Side-chain recognition between a nanobody and a ChrB C-terminal domain-containing protein

A binding site that mixes hydrocarbon, backbone polar groups and charges poses a problem of balance. A partner must cover the nonpolar surface without taking water from polar groups that it cannot pair. This site on a bacterial ChrB C-terminal domain-containing protein presented such a mixture, spread over strands, loops and helices.

The target sequence, which may be one domain of the protein, was: MKWITWSGVGVDRIACAWLIRRMVDRDAEFIFIPRGSDWKQLDGIAFDIPGANLSHRRGRCTFCTVLKEYSISDRTMDQICAIVDAADSVNDLLPPPEAAGIDVICRGLIKVLKHDVKALEVGAILFEALYVQLAEEFQ

The starting nanobody (VHH) was: QLQLVESGGGLVQAGGSLRLSCTASGSDQDMGWFRQGPGKEREFVAMIQWVTPKTMYVDSVKGRFTISRDNAKNTLYLQMNSLKSEDTAVYYCAAWDVEDGRLKEYWGKGTRVTVSS

Computed backbone of the complex, before any changes:
């Protein structure tokens, strides 16, 4: 399935792509379009684009919306939702300790790699490592 | 600064074909075609990704237009078949990359395509 989002990925879109390929569509093909493109006329599932079904909702980041829309029940994913939401926002009073670090790294990935596809590839390893570490902490 | 030069526009009968070319002075960018019809906003037509050459088309051209790239020549192509009057527009070659989390866009001057009935 084709999945469409804006070029210039950050923490939320990187996390979403990891989640989608991991839990929603193992054959996901991610297409990065320039901001302002008429995405409604494109063949694919839009995410983290204003007006898309899979977008920021009720003050929560797109990653959290994907968990809800696909009924993903996983306490570790709920922790990652809180981390990504705080990393994507500047107004959390007491953010999870991982949020600032993940945000800085994800912003650096696109600068170093210069391509969204490569940022997703490295970012998937980052988020998988985060998941494994947090999941072991429930044991 | 990346330079983009389009060619191949012209007058064509409905049902006909044209091939647009865009020569780039550099490489490593995602590239695509946009068009602006009379009295309309510029709209997305097609794109091809650099790292993984995945393509995307606007629904109105899917199955009729084919985007491709010759990396050795730094040239982007748009093969336009089964042309319709609504395809009449100035076609712009575009390239983009990301710096500091911001999209940086490069545009050609455009090439005119007119499809007559």
């Amino acid at each position: 399935m084709k999945w469409i989002t804006w070029s210039g990925v950050g923490v939320d879109r990187i996390a979403c792509a990891w989640l989608i390929r991991r839990m929603v569509d193992r054959d996901a093909e991610f297409i990065f379009i320039p901001r302002g493109s008429d995405w409604k006329q494109l063949d694919g599932i839009a995410f983290d684009i204003p007006g898309a079904n899979l977008s920021h909702r009720r003050g929560r980041c797109t990653f959290c919306t994907v968990l809800k829309e696909y009924s993903i029940s996983d306490r570790t994913m709920d922790q990652i939702c809180a981390i990504v939401d705080a990393a994507d926002s500047v107004n959390d009073l007491l953010p999870p300790p991982e949020a600032a670090g993940i945000d800085v790294i994800c912003r650096g990935l696109i600068k170093v790699l210069k391509h969204d596809v490569k940022a997703l590839e490295v970012g998937a390893i980052l988020f998988e490592a985060l998941y494994v570490q947090l999941a072991e902490e429930f044991q | 600064q990346l330079q983009l030069v389009e060619s191949g526009g012209g007058l064509v009968q409905a049902g006909g074909s044209l091939r647009l070319s865009c020569t780039a002075s550099g490489s490593d960018q995602d590239m695509g075609w946009f068009r602006q019809g009379p009295g309309k906003e510029r709209e997305f037509v097609a794109m091809i990704q650099w790292v993984t050459p995945k393509t995307m088309y606007v629904d109105s051209v899917k199955g009729r237009f084919t985007i491709s790239r010759d990396n050795a020549k730094n040239t982007l192509y748009l093969q336009m078949n089964s042309l319709k009057s609504e395809d009449t527009a100035v076609y712009y070659c575009a390239a983009w990359d990301v710096e500091d989390g911001r999209l940086k866009e490069y545009w050609g001057k455009g090439t005119r395509v007119t499809v007559s009935s």

All structures were generated by a model, and the effects on binding were computed from them rather than measured. Residues are numbered sequentially along each chain, not by an antibody scheme.

In the starting complex, binder Met47, Gln49 and Met56 lay against the target's strands, binder Trp96 met target Pro34, and binder Val51 sat among target His115, Val117 and Lys118. Each step below compared one mutation with the parent sequence, meaning the best design up to that point.

1. D100E left predicted affinity essentially unchanged. Binder Asp100 only grazed Lys111 on a target helix, and glutamate did the same despite its extra methylene. Neither acid formed a salt bridge with the lysine, and the parent sequence kept Asp100.

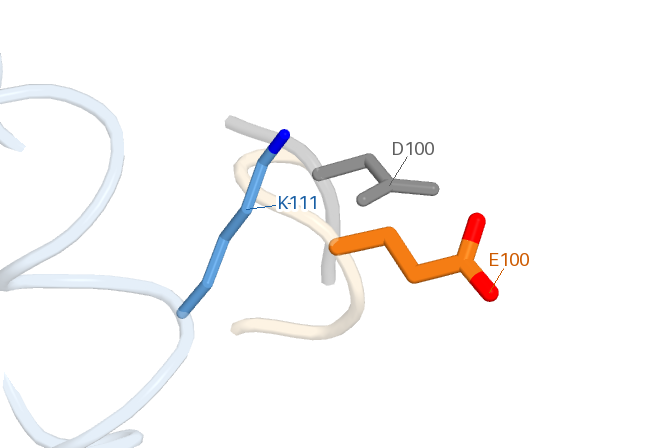
D100E beside target Lys111, with the old side chain in gray, the new one in orange and the target's residues in blue. Here and below, any dashes link polar atoms that lie close in one sampled model; some don't hold up in repeat predictions, and the text doesn't count them.

2. With V51D, predicted affinity fell sharply. Binder Val51 had nestled against target His115, Val117 and Lys118, where a loop meets a helix, whereas the aspartate variant could not be placed reliably on the target. The cost of stripping water from a carboxylate beside Val117 is a plausible cause, even with a lysine nearby. Val51 was retained.

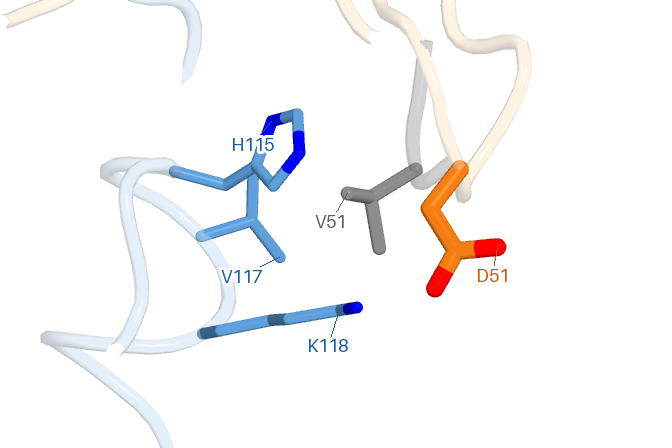
V51D with target His115, Val117 and Lys118.

3. V98R performed about as well as the parent sequence in silico. Binder Val98 had rested on target Ile110. Arginine also reached target Gly8 and Lys114, hydrogen-bonded to the Val9 backbone and formed a salt bridge with Asp116, while binder Asp28 paired with target Lys114. These gains may have been offset by the cost of desolvating and immobilizing a long charged chain. The mutation was not kept.

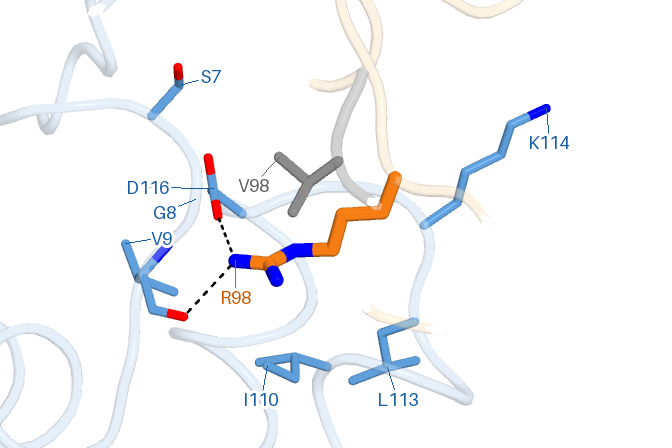
V98R among target Gly8, Val9, Ile110, Lys114 and Asp116.

4. W50T made no clear difference to predicted affinity. The indole of binder Trp50 had lain against the target's loop residue His115, which threonine scarcely reached. Binder Asp28 gained a hydrogen bond to that histidine, perhaps compensating for the lost packing. Trp50 stayed.

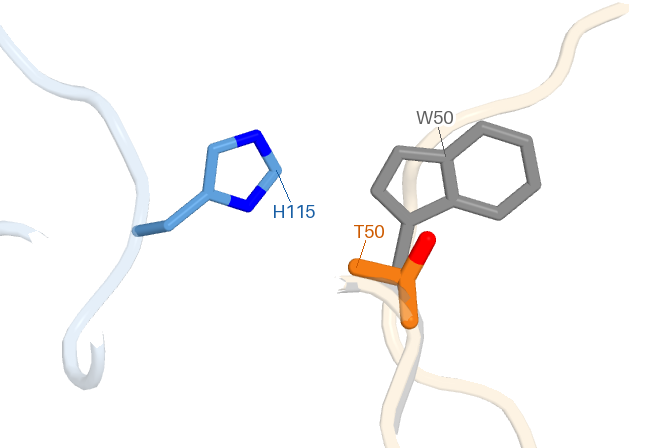
W50T next to target His115.

5. V98I raised predicted affinity. Isoleucine preserved the binder's contact with target Ile110 and extended it to Lys114. A lysine offers several methylenes beneath its charged tip, so the added carbon probably covered more nonpolar surface without bringing a polar group that needed a partner. Ile98 entered the parent sequence.

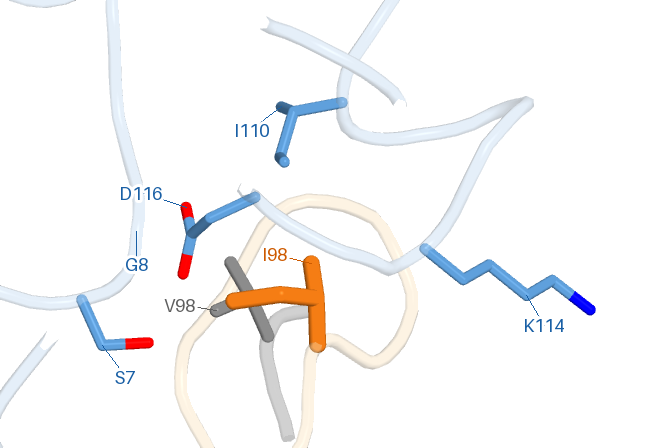
V98I with target Ser7, Gly8, Ile110, Lys114 and Asp116.

6. The Q49Y variant was predicted to bind far more weakly. Binder Gln49 had hydrogen-bonded to the backbone of target Phe30 and Phe32 while leaning on Ile31 between them. An amide carries both a donor and an acceptor, which suits the exposed backbone of a strand. The bulkier tyrosine presumably could not reproduce that pairing, although the variant gave no dependable binding geometry to inspect. Gln49 was retained.

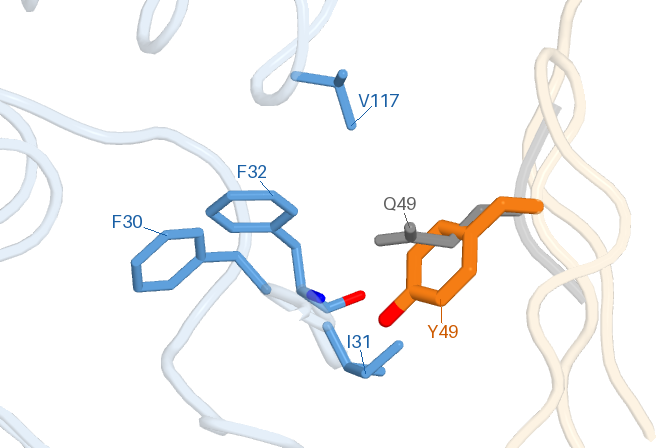
Q49Y laid onto the earlier design's pose, with target Phe30, Ile31, Phe32 and Val117.

7. After I98F, predicted affinity held level. The phenyl ring touched target Ile110 and Lys114, as binder Ile98 had, and also Gly8 and Asp116. There was apparently room for a larger hydrophobe, but the wider coverage brought no advantage, and Ile98 remained.

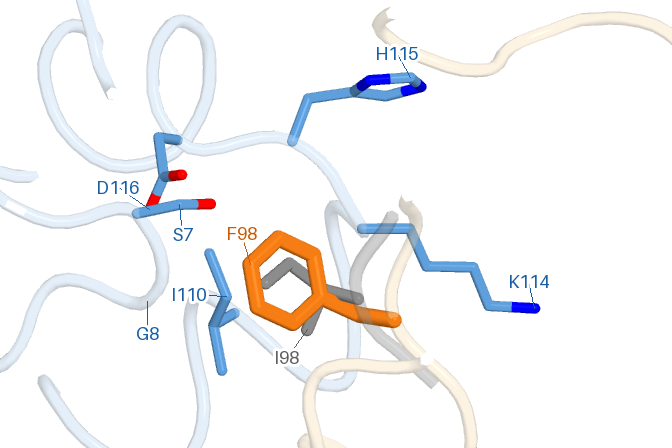
I98F among target Gly8, Ile110, Lys114 and Asp116.

8. D28K underperformed in silico. Binder residue 28 made only glancing contact with target His115 as either aspartate or lysine, so direct contacts did not explain the result. A positive charge may have been unwelcome near a target loop that also carries Lys114. The parent sequence kept Asp28.

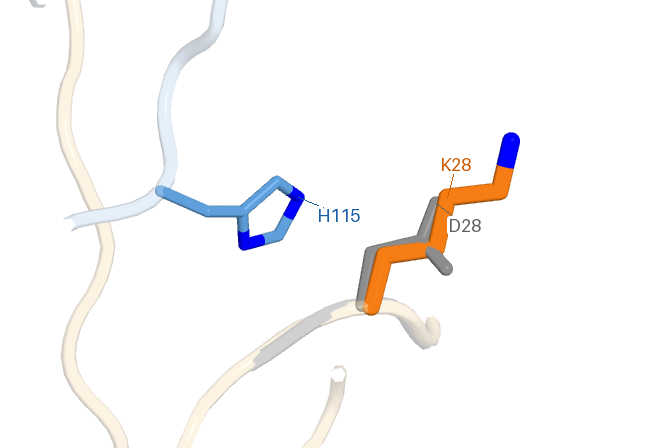
D28K near target His115.

9. Predicted affinity was higher with E105L. Binder Glu105 had hardly reached Pro34, in the loop following a target strand, whereas leucine settled against it. The hydrocarbon ring of proline offers nothing to a carboxylate, and an aliphatic neighbor probably matched it better. Leu105 was carried forward with Ile98.

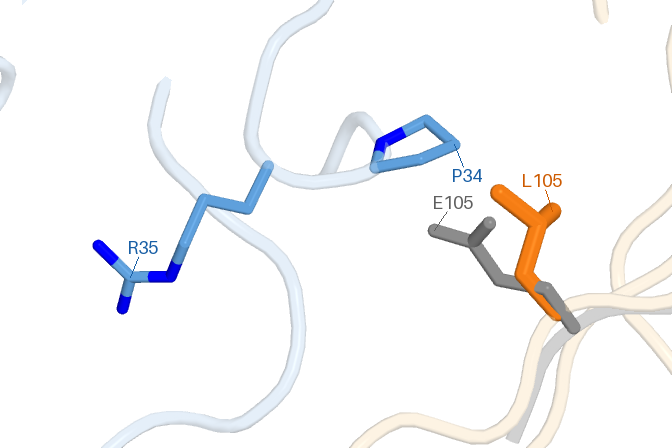
E105L beside target Pro34 and Arg35.

10. G101T was expected to hurt binding severely. Binder Gly101 had skimmed target Ile110 and Lys111. Threonine made fuller contact with Ile110, but binder Ile98 exchanged target Lys114 for Gly8, and binder Val58 lost target Gln41. A branched side chain may have disturbed a loop shape or close approach that glycine allowed. Gly101 stayed.

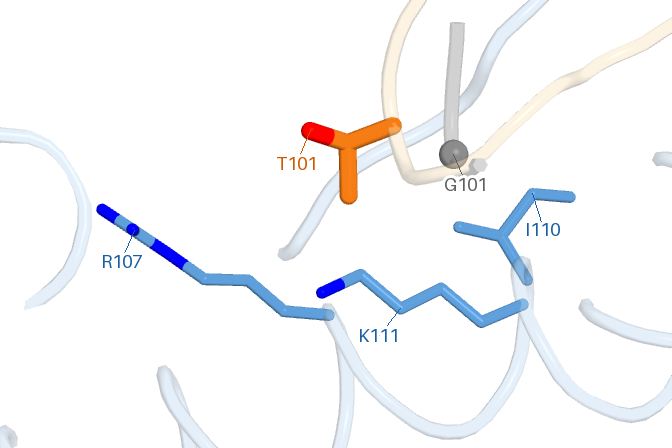
G101T with target Arg107, Ile110 and Lys111.

11. Q49Y, now tested alongside Leu105, again gave a much lower predicted affinity. As before, the tyrosine variant had no trustworthy placement, in contrast to binder Gln49 with its hydrogen bonds to the backbone of target Phe30 and Phe32. Better packing at target Pro34 evidently could not make up for losing the glutamine, which was kept.

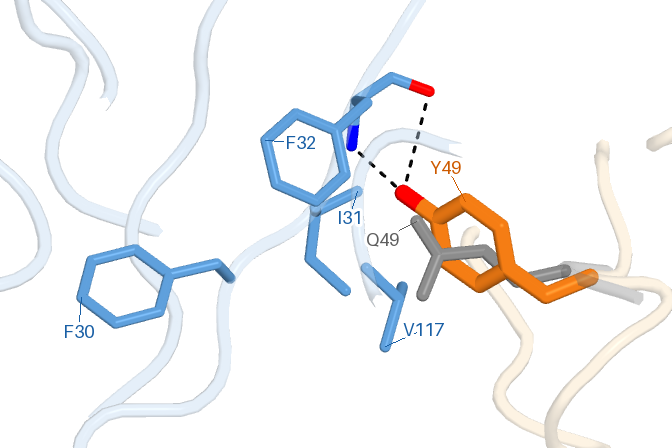
Q49Y with target Phe30, Ile31, Phe32 and Val117.

12. Predicted affinity fell with I98Q. Glutamine maintained the contacts of binder Ile98 with target Ile110 and Lys114, touched Gly8 and hydrogen-bonded to Ser7. An interfacial hydrogen bond replaces one already made with water, and here it probably did not repay the loss of hydrocarbon. The mutation was set aside.

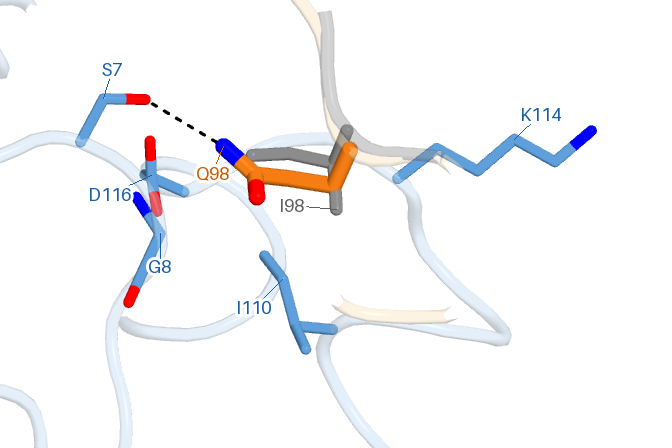
I98Q among target Ser7, Gly8, Ile110 and Lys114.

13. The I98Y variant was predicted to bind more weakly. Tyrosine added target Gly8 and Asp116 to the two residues that isoleucine covered, and hydrogen-bonded to both, in the case of Gly8 through the backbone. Elsewhere, binder Leu103 moved from target Pro34 to Ser7. Since phenylalanine had been tolerated in an earlier parent sequence, the hydroxyl was the likely liability, through desolvation or the accompanying rearrangement. Ile98 remained.

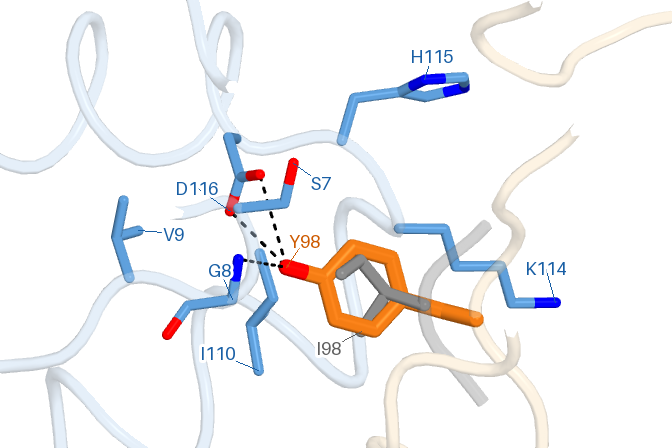
I98Y among target Ser7, Gly8, Ile110, Lys114 and Asp116.

14. I98E underperformed by a wide margin in silico. Glutamate kept the contact with target Ile110 and hydrogen-bonded to the Gly8 backbone, but it lost Lys114 and brought its negative charge close to Asp116. Repulsion, added to the cost of desolvation, would explain why it fared worse than the similarly shaped glutamine, and why arginine had been tolerated in place of valine. Binder Ile98 was again retained.

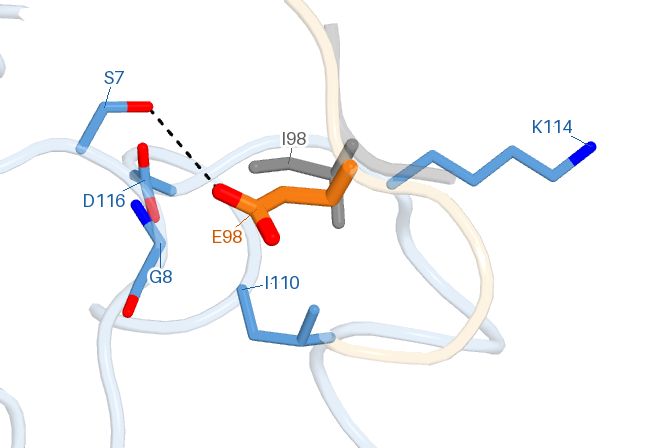
I98E with target Gly8, Ile110, Lys114 and Asp116.

15. T52D was expected to help binding. Binder Thr52 had only brushed target Val117, whereas aspartate lay against it, and binder Trp50 lost its contact with target His115. An acid beside a valine is no obvious match, so these contacts did not account well for the gain. Longer-range attraction to target Lys118 was possible, but no salt bridge appeared. Asp52 joined the parent sequence.

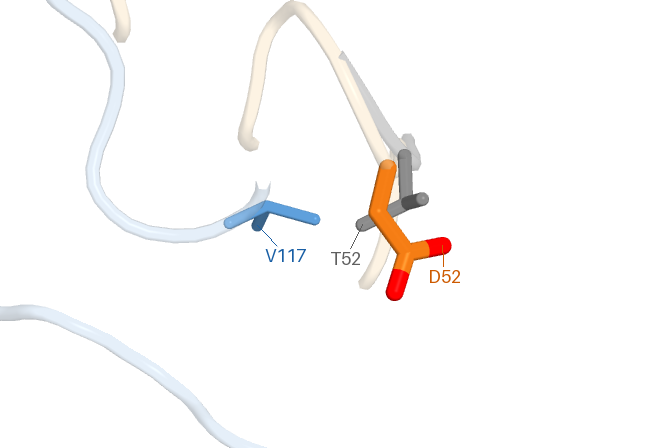
T52D beside target Val117.

16. The P53G variant was predicted to bind more tightly. Neither proline nor glycine at binder position 53 made a consistent contact with the target. Nearby, binder Trp50 regained target His115, while binder Lys54 slipped off target Ile31. The effect was probably indirect, with glycine allowing backbone angles that the proline ring had excluded. Gly53 was carried forward.

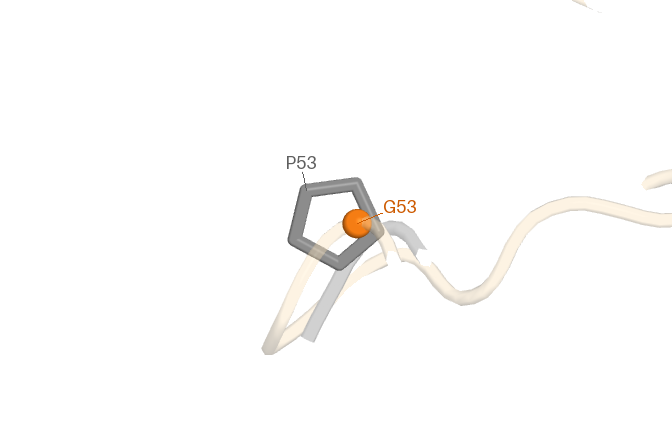
P53G, with no target residue close enough to be drawn.

17. Predicted affinity was lower with W96I. Isoleucine still met target Pro34, as binder Trp96 had, and also reached Ser7. Several neighboring contacts formed, but binder Met47 lost target Ile31 and binder Leu103 shifted from Pro34 to Ser7. The broad indole may have supported the surrounding side chains in a way that a smaller residue could not. Trp96 stayed.

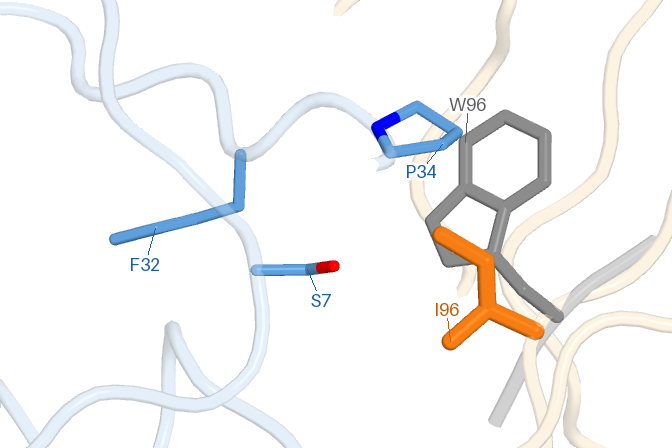
W96I with target Ser7, Phe32 and Pro34.

18. W96Y also underperformed in silico. Tyrosine preserved the contact with target Pro34, yet binder Met47 lost both Ile31 and Phe32 on the target strand. An aromatic ring alone was thus insufficient. Both replacements of binder Trp96 loosened Met47, suggesting that the size and shape of tryptophan mattered, and it was retained.

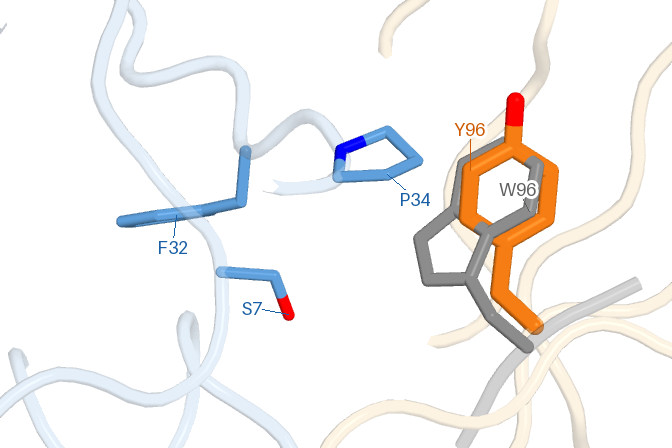
W96Y with target Ser7, Phe32 and Pro34.

The best design of the series carried T52D, P53G, V98I and E105L. Its predicted affinity was far higher than that of the starting nanobody, and its interface was modelled with confidence.

Its sequence was: QLQLVESGGGLVQAGGSLRLSCTASGSDQDMGWFRQGPGKEREFVAMIQWVDGKTMYVDSVKGRFTISRDNAKNTLYLQMNSLKSEDTAVYYCAAWDIEDGRLKLYWGKGTRVTVSS

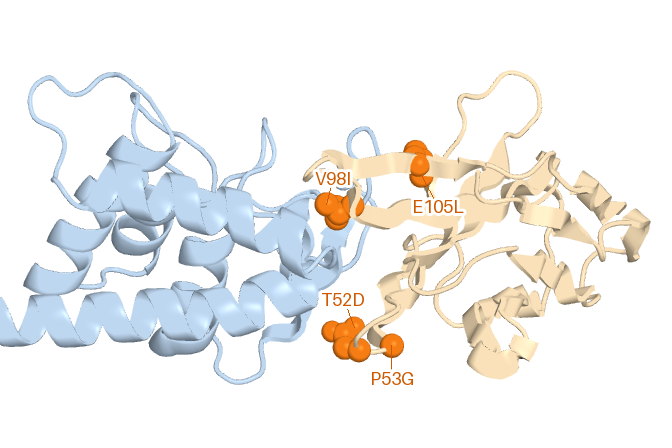
The whole final complex, with the target in pale blue, the binder in pale orange and the side chains that differ from the start as orange spheres.

Along the target's strands, the predictions favored glutamine at binder position 49, paired with the backbone of target Phe30 and Phe32. Binder Met47 and Met56 covered the adjoining nonpolar surface around target Ile31. Binder Thr55 and Asp59 made backbone hydrogen bonds to target Lys2 and Gln41, and binder Lys54 and Lys62 formed salt bridges with target Glu29 and Asp43. These six supporting positions were not varied, so their individual importance remained unknown.

Elsewhere the predictions mostly favored well-fitted hydrophobes: binder Val51 against target His115, Val117 and Lys118, binder Trp96 and Leu105 around target Pro34, and isoleucine or phenylalanine at binder position 98 over target Ile110 and Lys114. In the binder's loops they preferred aspartate at 52 and glycine at 53 and 101. They weighed most heavily against an acid at 51 or 98, tyrosine at 49 and threonine at 101, and also against lysine at 28 and the smaller side chains tried at 96. At position 98, added hydrogen bonds were no substitute for nonpolar packing.